Mutations at the interface of a nanobody designed against YtxJ

The surface covered by this nanobody (VHH) consisted mainly of one helix and the following loop of the bacillithiol system protein YtxJ from Bacillaceae. Every structure and every effect on binding described here came from computation, not experiment.

Target sequence: MDAVVIQTREEFEQLSNQYQNFILFKHSLTCPISAEAKREFDLFCKETDTPVFILYVQKARDLSNEIAFLYSVKHESPQILIFKNNQVIWSDSHSNIKHDLITRQVEQTLK

Starting nanobody sequence: QVQLQESGGGLVQPGGSLRLSCAASGTGVSLDYMGWYRQAPGKERELVASIQSGSGPYYAESVEGRFTISRDNVKNTLYLQMNSLKPEDTAMYYCRDAKSGSWGQGTQVTVSS

In silico complex, binder last:
Amino acid sequence: MDAVVIQTREEFEQLSNQYQNFILFKHSLTCPISAEAKREFDLFCKETDTPVFILYVQKARDLSNEIAFLYSVKHESPQILIFKNNQVIWSDSHSNIKHDLITRQVEQTLK
Amino acid sequence: QVQLQESGGGLVQPGGSLRLSCAASGTGVSLDYMGWYRQAPGKERELVASIQSGSGPYYAESVEGRFTISRDNVKNTLYLQMNSLKPEDTAMYYCRDAKSGSWGQGTQVTVSS
């Protein structure tokens, strides 16, 4: 499944109203650690049927920080977040973002 | 239950300053994820500044360098110091506790010559 890019609060509100379970990846365009995490996220996306979304922290600064505030999760980039029923139930960041870990967490939390 | 009470709004000239307060009370009060939203006439509420535990404070680009969020954990009070106010800052300002989802009733800030 290809990740859908979001940038605005309106786009996030639409997806959070449409999906009870989804995954958001926060990506930094200028960080080598985030580039590696993006490759791992892309591998996971090929195998998942869970809705997947991506924001670019340089382009969606306000949205990225409001999500951290609303869900009481420390902002990181790169960062991956699993949403279930309007809560962040798992997150991880930096070099910990690996496709096999994401797959396992989705199975444990969403399935 | 967390209850929030804002104060400190008013009418001020462009370039002026105001300090908003938000007193938090009730069971389980924590100032770890507290923020200020504003809503101008005809617009949606927007997050202006927040305290987010484990990070430095966040500010919207439109207010960065002019507004300062702070807290007093002894008094359970959140503050917003607003300097160099512009007509565009005219709005109802709301305090929010993200963990409980609670809102205050709002305090009006009007910047007008």
């Amino acid at each position: 499944m290809d990740a859908v890019v979001i940038q605005t609060r309106e786009e996030f509100e639409q997806l959070s109203n449409q999906y009870q379970n989804f995954i958001l990846f926060k990506h930094s365009l200028t960080c080598p650690i985030s580039a590696e995490a993006k490759r791992e996220f892309d591998l996971f996306c090929k195998e998942t049927d869970t809705p997947v979304f991506i924001l670019y922290v340089q382009k969606a600064r306000d949205l990225s920080n409001e999500i951290a505030f609303l869900y009481s999760v420390k902002h990181e980039s790169p960062q991956i977040l699993i949403f279930k029923n309007n809560q962040v139930i798992w997150s991880d960041s930096h070099s910990n973002i690996k496709h096999d870990l994401i797959t396992r967490q989705v199975e444990q939390t969403l399935k | 239950q967390v209850q929030l009470q804002e104060s400190g709004g008013g009418l001020v000239q462009p370039g002026g300053s105001l300090r908003l307060s938000c007193a938090a009370s009730g069971t389980g009060v924590s100032l770890d994820y507290m923020g200020w939203y504003r809503q101008a006439p005809g617009k949606e509420r927007e997050l202006v500044a927040s305290i987010q535990s484990g990070s430095g404070p966040y500010y919207a680009e439109s207010v960065e360098g002019r507004f300062t969020i702070s807290r007093d954990n002894v008094k359970n009070t959140l503050y917003l110091q607003m300097n160099s106010l512009k007509p565009e800052d005219t709005a109802m300002y709301y305090c929010r506790d993200a963990k409980s989802g609670s809102w205050g009733q709002g305090t009006q800030v009007t910047v007008s010559s």

Residues were numbered sequentially along each chain, not by an antibody scheme. Initially, binder residues Y33, Y37, L47, S50, Q52 and A98 surrounded target F69. Binder Y37 and Y58 hydrogen-bonded to target E66 and D62, respectively, and binder E64 formed a salt bridge with target R61. Each candidate was made from, and compared with, the best nanobody so far, termed the incumbent.

The first mutation, K99N, replaced a CDR3 lysine that lay against target S72. For this variant, predicted binding deteriorated. The asparagine formed a hydrogen bond to S72, which apparently did not make up for losing the lysine's long chain or positive charge.

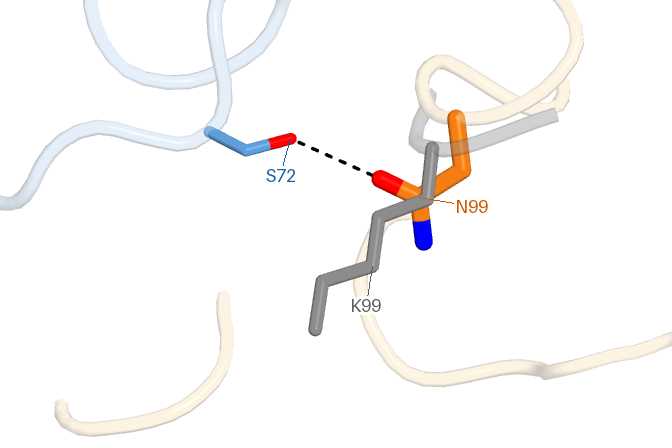
K99N is shown beside target S72, with the old side chain in gray, the new one in orange and the target in blue. Each close-up shows one of several predicted models, with close polar atoms joined by dashes; the text goes by what most predictions agree on, which may be fewer bonds.

G54Y placed a ring at a CDR2 glycine that only grazed target K74. The variant was expected to bind more weakly than the incumbent. The tyrosine rested against K74, but the loop may have depended on the backbone freedom of glycine.

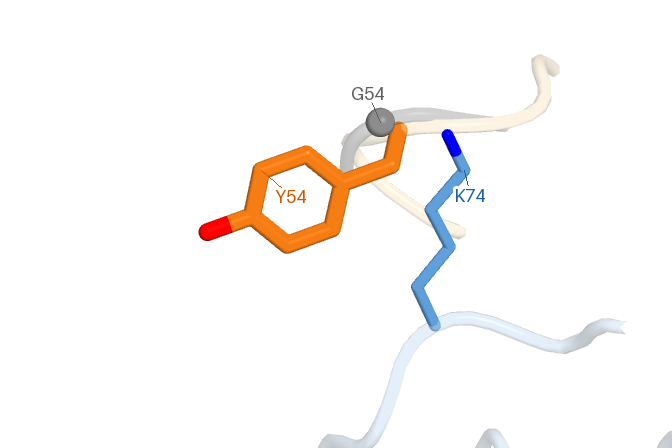
G54Y is shown beside target K74.

Y33D/S55H/Y58K altered a CDR1 tyrosine lying on target F69 and S72, a CDR2 serine skimming target K74 and H75, and a CDR2 tyrosine contacting target D62 and N65. Judged against the incumbent, it conferred greatly diminished binding in the prediction. No reliable bound arrangement emerged. Exchanging interface rings for charges was a plausible cause, although the effects could not be separated.

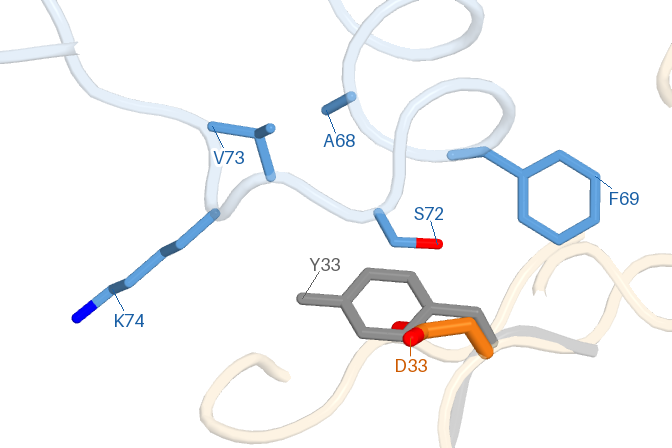
Y33D is overlaid on the incumbent's pose, with target A68, F69, S72, V73 and K74.

Y59E changed a CDR2 residue whose backbone hydrogen-bonded to target R61. The predicted effect was that binding became neither stronger nor weaker. The glutamate kept no stable contact, but binder Y58 and E61 gained contacts with target D62. These perhaps compensated, despite bringing like charges together.

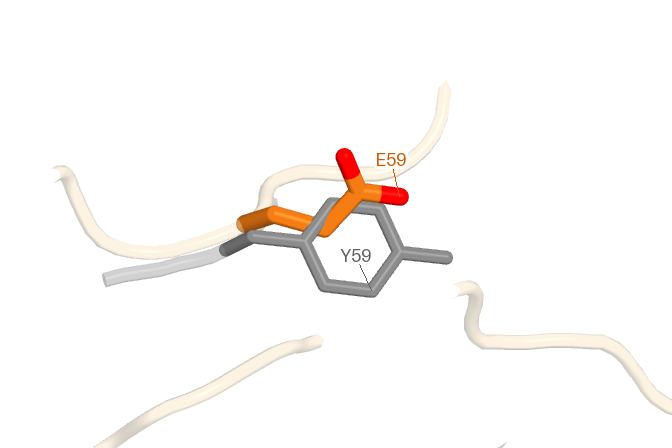
Y59E is shown with no target residue near enough to draw.

S55R/Y58H/R96F changed the serine near target K74 and H75, the tyrosine bonded to target D62, and a CDR3 arginine that brushed target F69 and L70. The combination was expected to lower affinity sharply. The complex could not be modelled with confidence, so contacts offered no explanation and no single mutation could be blamed.

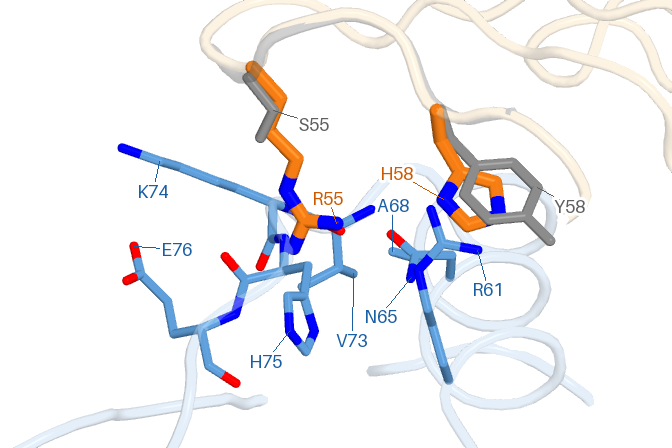
Y58H and S55R are overlaid on the incumbent's pose, with target residues including R61, N65, K74 and H75.

Y59Q substituted glutamine for the tyrosine whose main chain bonded to target R61. Modelled binding persisted about unchanged. The bond survived, and binder E61 gained contacts with target R61 and D62. As with glutamate, the result suggested that the ring at this position contributed little.

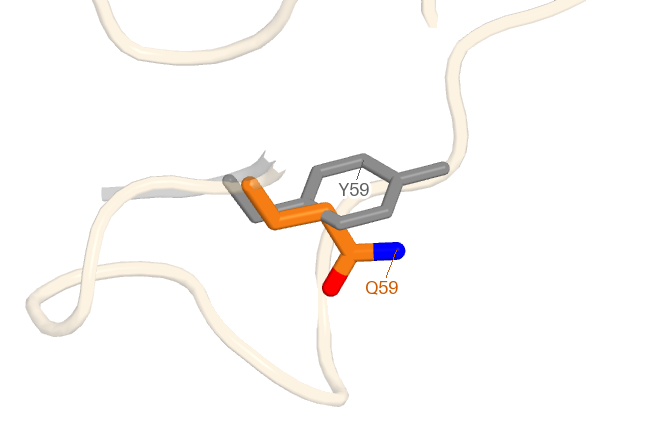
Y59Q is shown without target residues, none being close.

K99D reversed the charge of the CDR3 residue resting on target S72. The variant was predicted to bind more weakly than the incumbent. Like asparagine, aspartate hydrogen-bonded to S72, so both results pointed to a short polar side chain being a poor substitute for lysine.

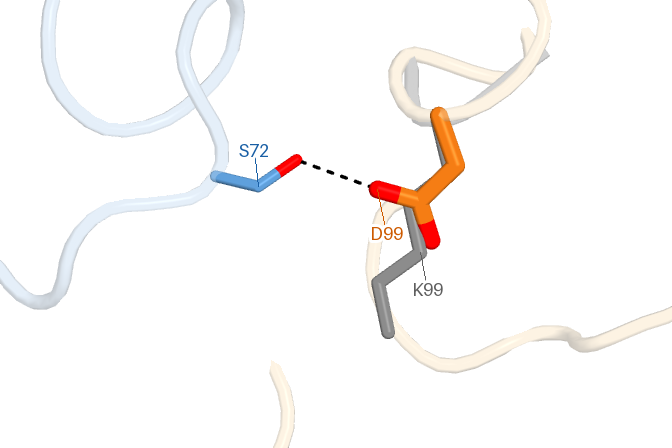
K99D is shown beside target S72.

S55H, now alone, enlarged the serine at the fringe of target K74 and H75. Relative to the incumbent, it diminished computed binding. The histidine settled against K74, an added contact that did not explain the loss. The decline was smaller than for Y33D/S55H/Y58K, implying that one or both tyrosine replacements had added to the damage there.

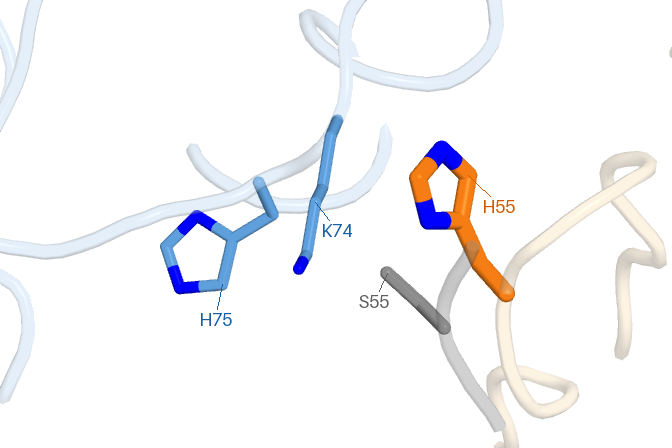
S55H is shown with target K74 and H75.

Q52Y replaced a CDR2 glutamine that touched target F69 and hydrogen-bonded to the backbone of target N65. The predicted effect was much weaker binding. The nanobody had no well-defined placement, possibly because the long, rigid tyrosine could not fit so close to the helix.

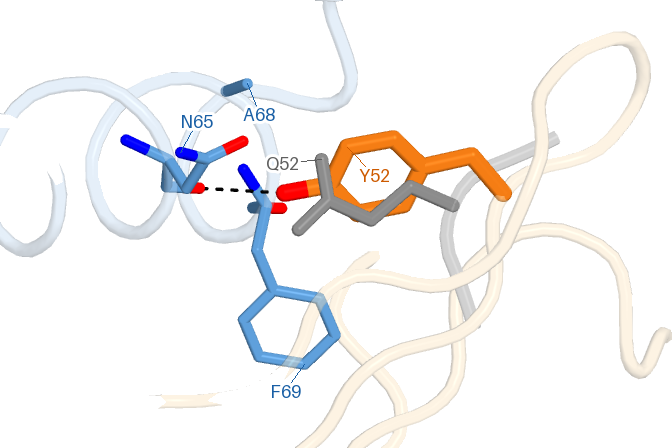
Q52Y is shown with target N65, A68 and F69.

Y33K/G35D/Y59R introduced charges at the tyrosine covering target F69 and S72, a CDR1 glycine just reaching F69, and the residue bonded through its backbone to target R61. It was expected to reduce affinity severely. No dependable complex was obtained, and charged groups around the nonpolar F69 ring were a reasonable suspect.

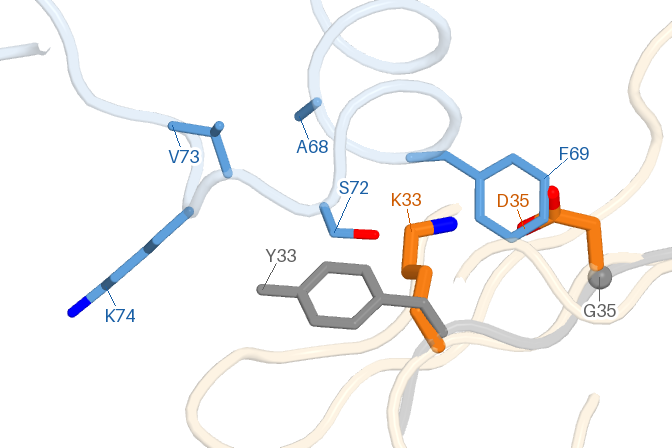
Y33K and G35D are overlaid on the incumbent's pose, with target A68, F69, S72, V73 and K74.

G35D alone gave an acidic side chain to the glycine bordering target F69. Modelled binding deteriorated greatly, and the binding geometry was again uncertain. The absence of a side chain probably left room for F69, whereas aspartate would both crowd the ring and bury a charge.

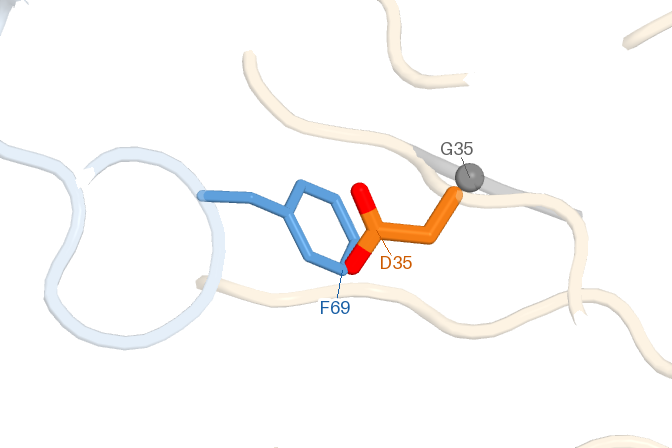
G35D is overlaid on the incumbent's pose, with target F69.

Q52H put histidine in place of the glutamine contacting target N65 and F69. The variant was predicted to bind more strongly than the incumbent, which it replaced. The hydrogen bond to N65 disappeared, but the histidine lay against target A68 and F69. Its compact ring seemed to fit a space that tyrosine could not.

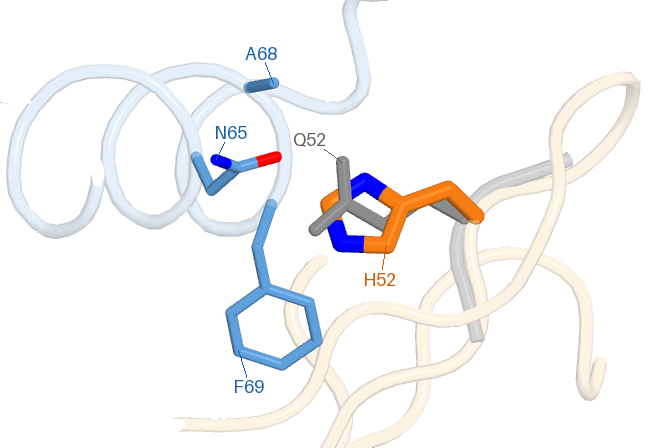
Q52H is shown with target N65, A68 and F69.

On the Q52H background, Y33W/S53A/S55D changed the tyrosine on target F69 and S72, a CDR2 serine without a stable contact, and the serine near target K74. It conferred improved predicted binding, and all three mutations were carried forward. The tryptophan retained the tyrosine's contacts and also reached target V73, the alanine stayed off the target, and the aspartate lay against K74. A broader ring and an acid beside a lysine could each have helped, but neither gain was tested separately.

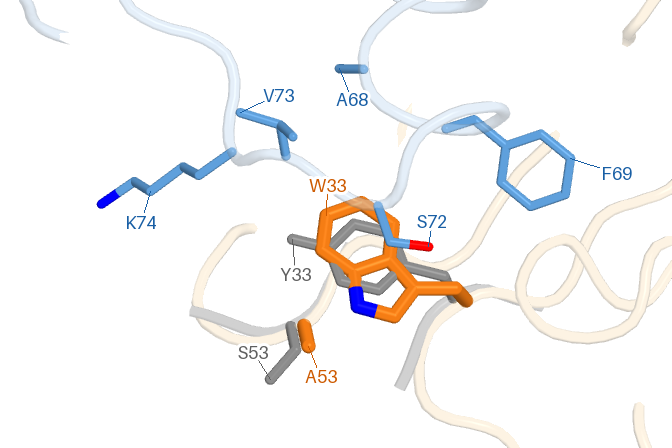
Y33W and S53A are shown with target A68, F69, S72, V73 and K74.

W33S removed the ring now spanning target F69, S72 and V73. The computed effect was far weaker binding. Serine offered only a hydrogen bond to S72, suggesting that this position depended on broad nonpolar contact. That reading also fitted the candidates containing Y33D and Y33K.

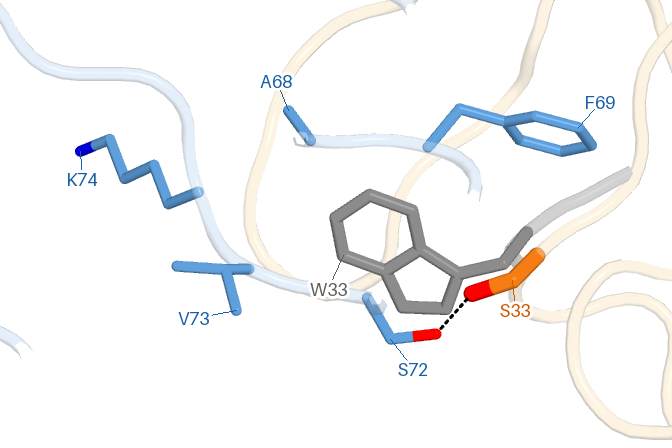
W33S is shown with target A68, F69, S72, V73 and K74.

Y59P introduced proline where the CDR2 backbone bonded to target R61. The mutation was expected to raise affinity and was retained. The backbone bond persisted, binder H52 and E61 gained contacts with target N65 and D62, respectively, and binder E44 no longer sat near the like-charged target E10. Since glutamate and glutamine had been neutral, albeit on the starting background, proline may have helped by restraining the backbone.

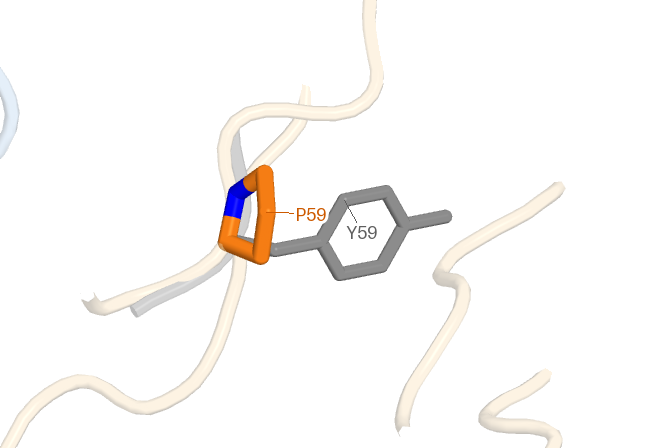
Y59P is shown with no target residue within drawing range.

G35K placed a long, basic side chain at the glycine adjoining target F69. Predicted binding deteriorated drastically, and no credible pose remained. Because aspartate had fared similarly, lack of room or burial of a charge was a likelier cause than the sign of that charge.

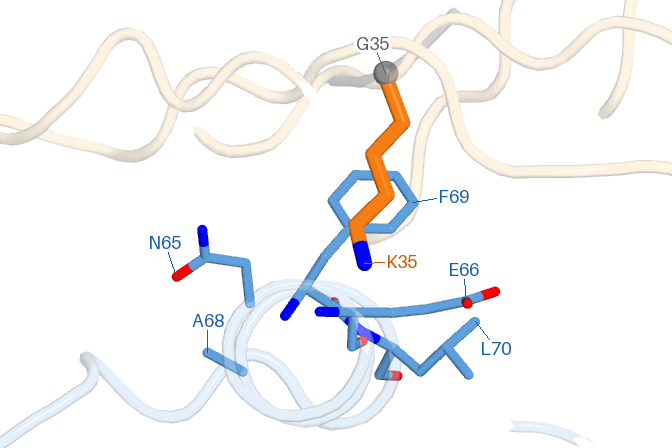
G35K is overlaid on the incumbent's pose, with target N65, E66, A68, F69 and L70.

The best design overall carried Y33W/Q52H/S53A/S55D/Y59P. Its interface was modelled with confidence, and its predicted binding was far stronger than that of the starting nanobody.

Final sequence: QVQLQESGGGLVQPGGSLRLSCAASGTGVSLDWMGWYRQAPGKERELVASIHAGDGPYPAESVEGRFTISRDNVKNTLYLQMNSLKPEDTAMYYCRDAKSGSWGQGTQVTVSS

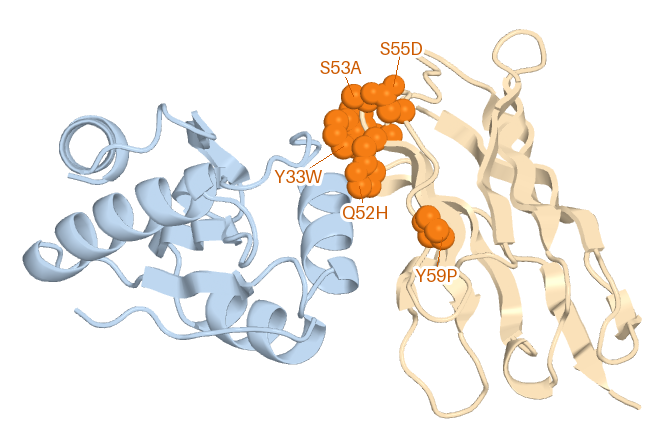
The whole final complex is shown with the target in pale blue, the binder in pale orange and the mutated side chains as orange spheres.

Taken together, the predictions favored a binder that enclosed target F69 closely, with a large aromatic residue at position 33, a compact histidine at 52 and glycine at 35. Binder Y37, L47, S50, R96 and A98 completed this enclosure. Around it, binder Y37 bonded to target E66, E64 paired with target R61 and the R45 backbone bonded to target R9, although these links were not tested by mutation. Binder position 59 acted through its backbone and did best with proline. Glycine was preferred at 54 and lysine at 99, while aspartate at 55 was supported only in combination. The predictions argued against charged side chains at 35, small or probably charged ones at 33, tyrosine at 52 or 54 and histidine at 55, and against trading side-chain packing for a hydrogen bond to target S72.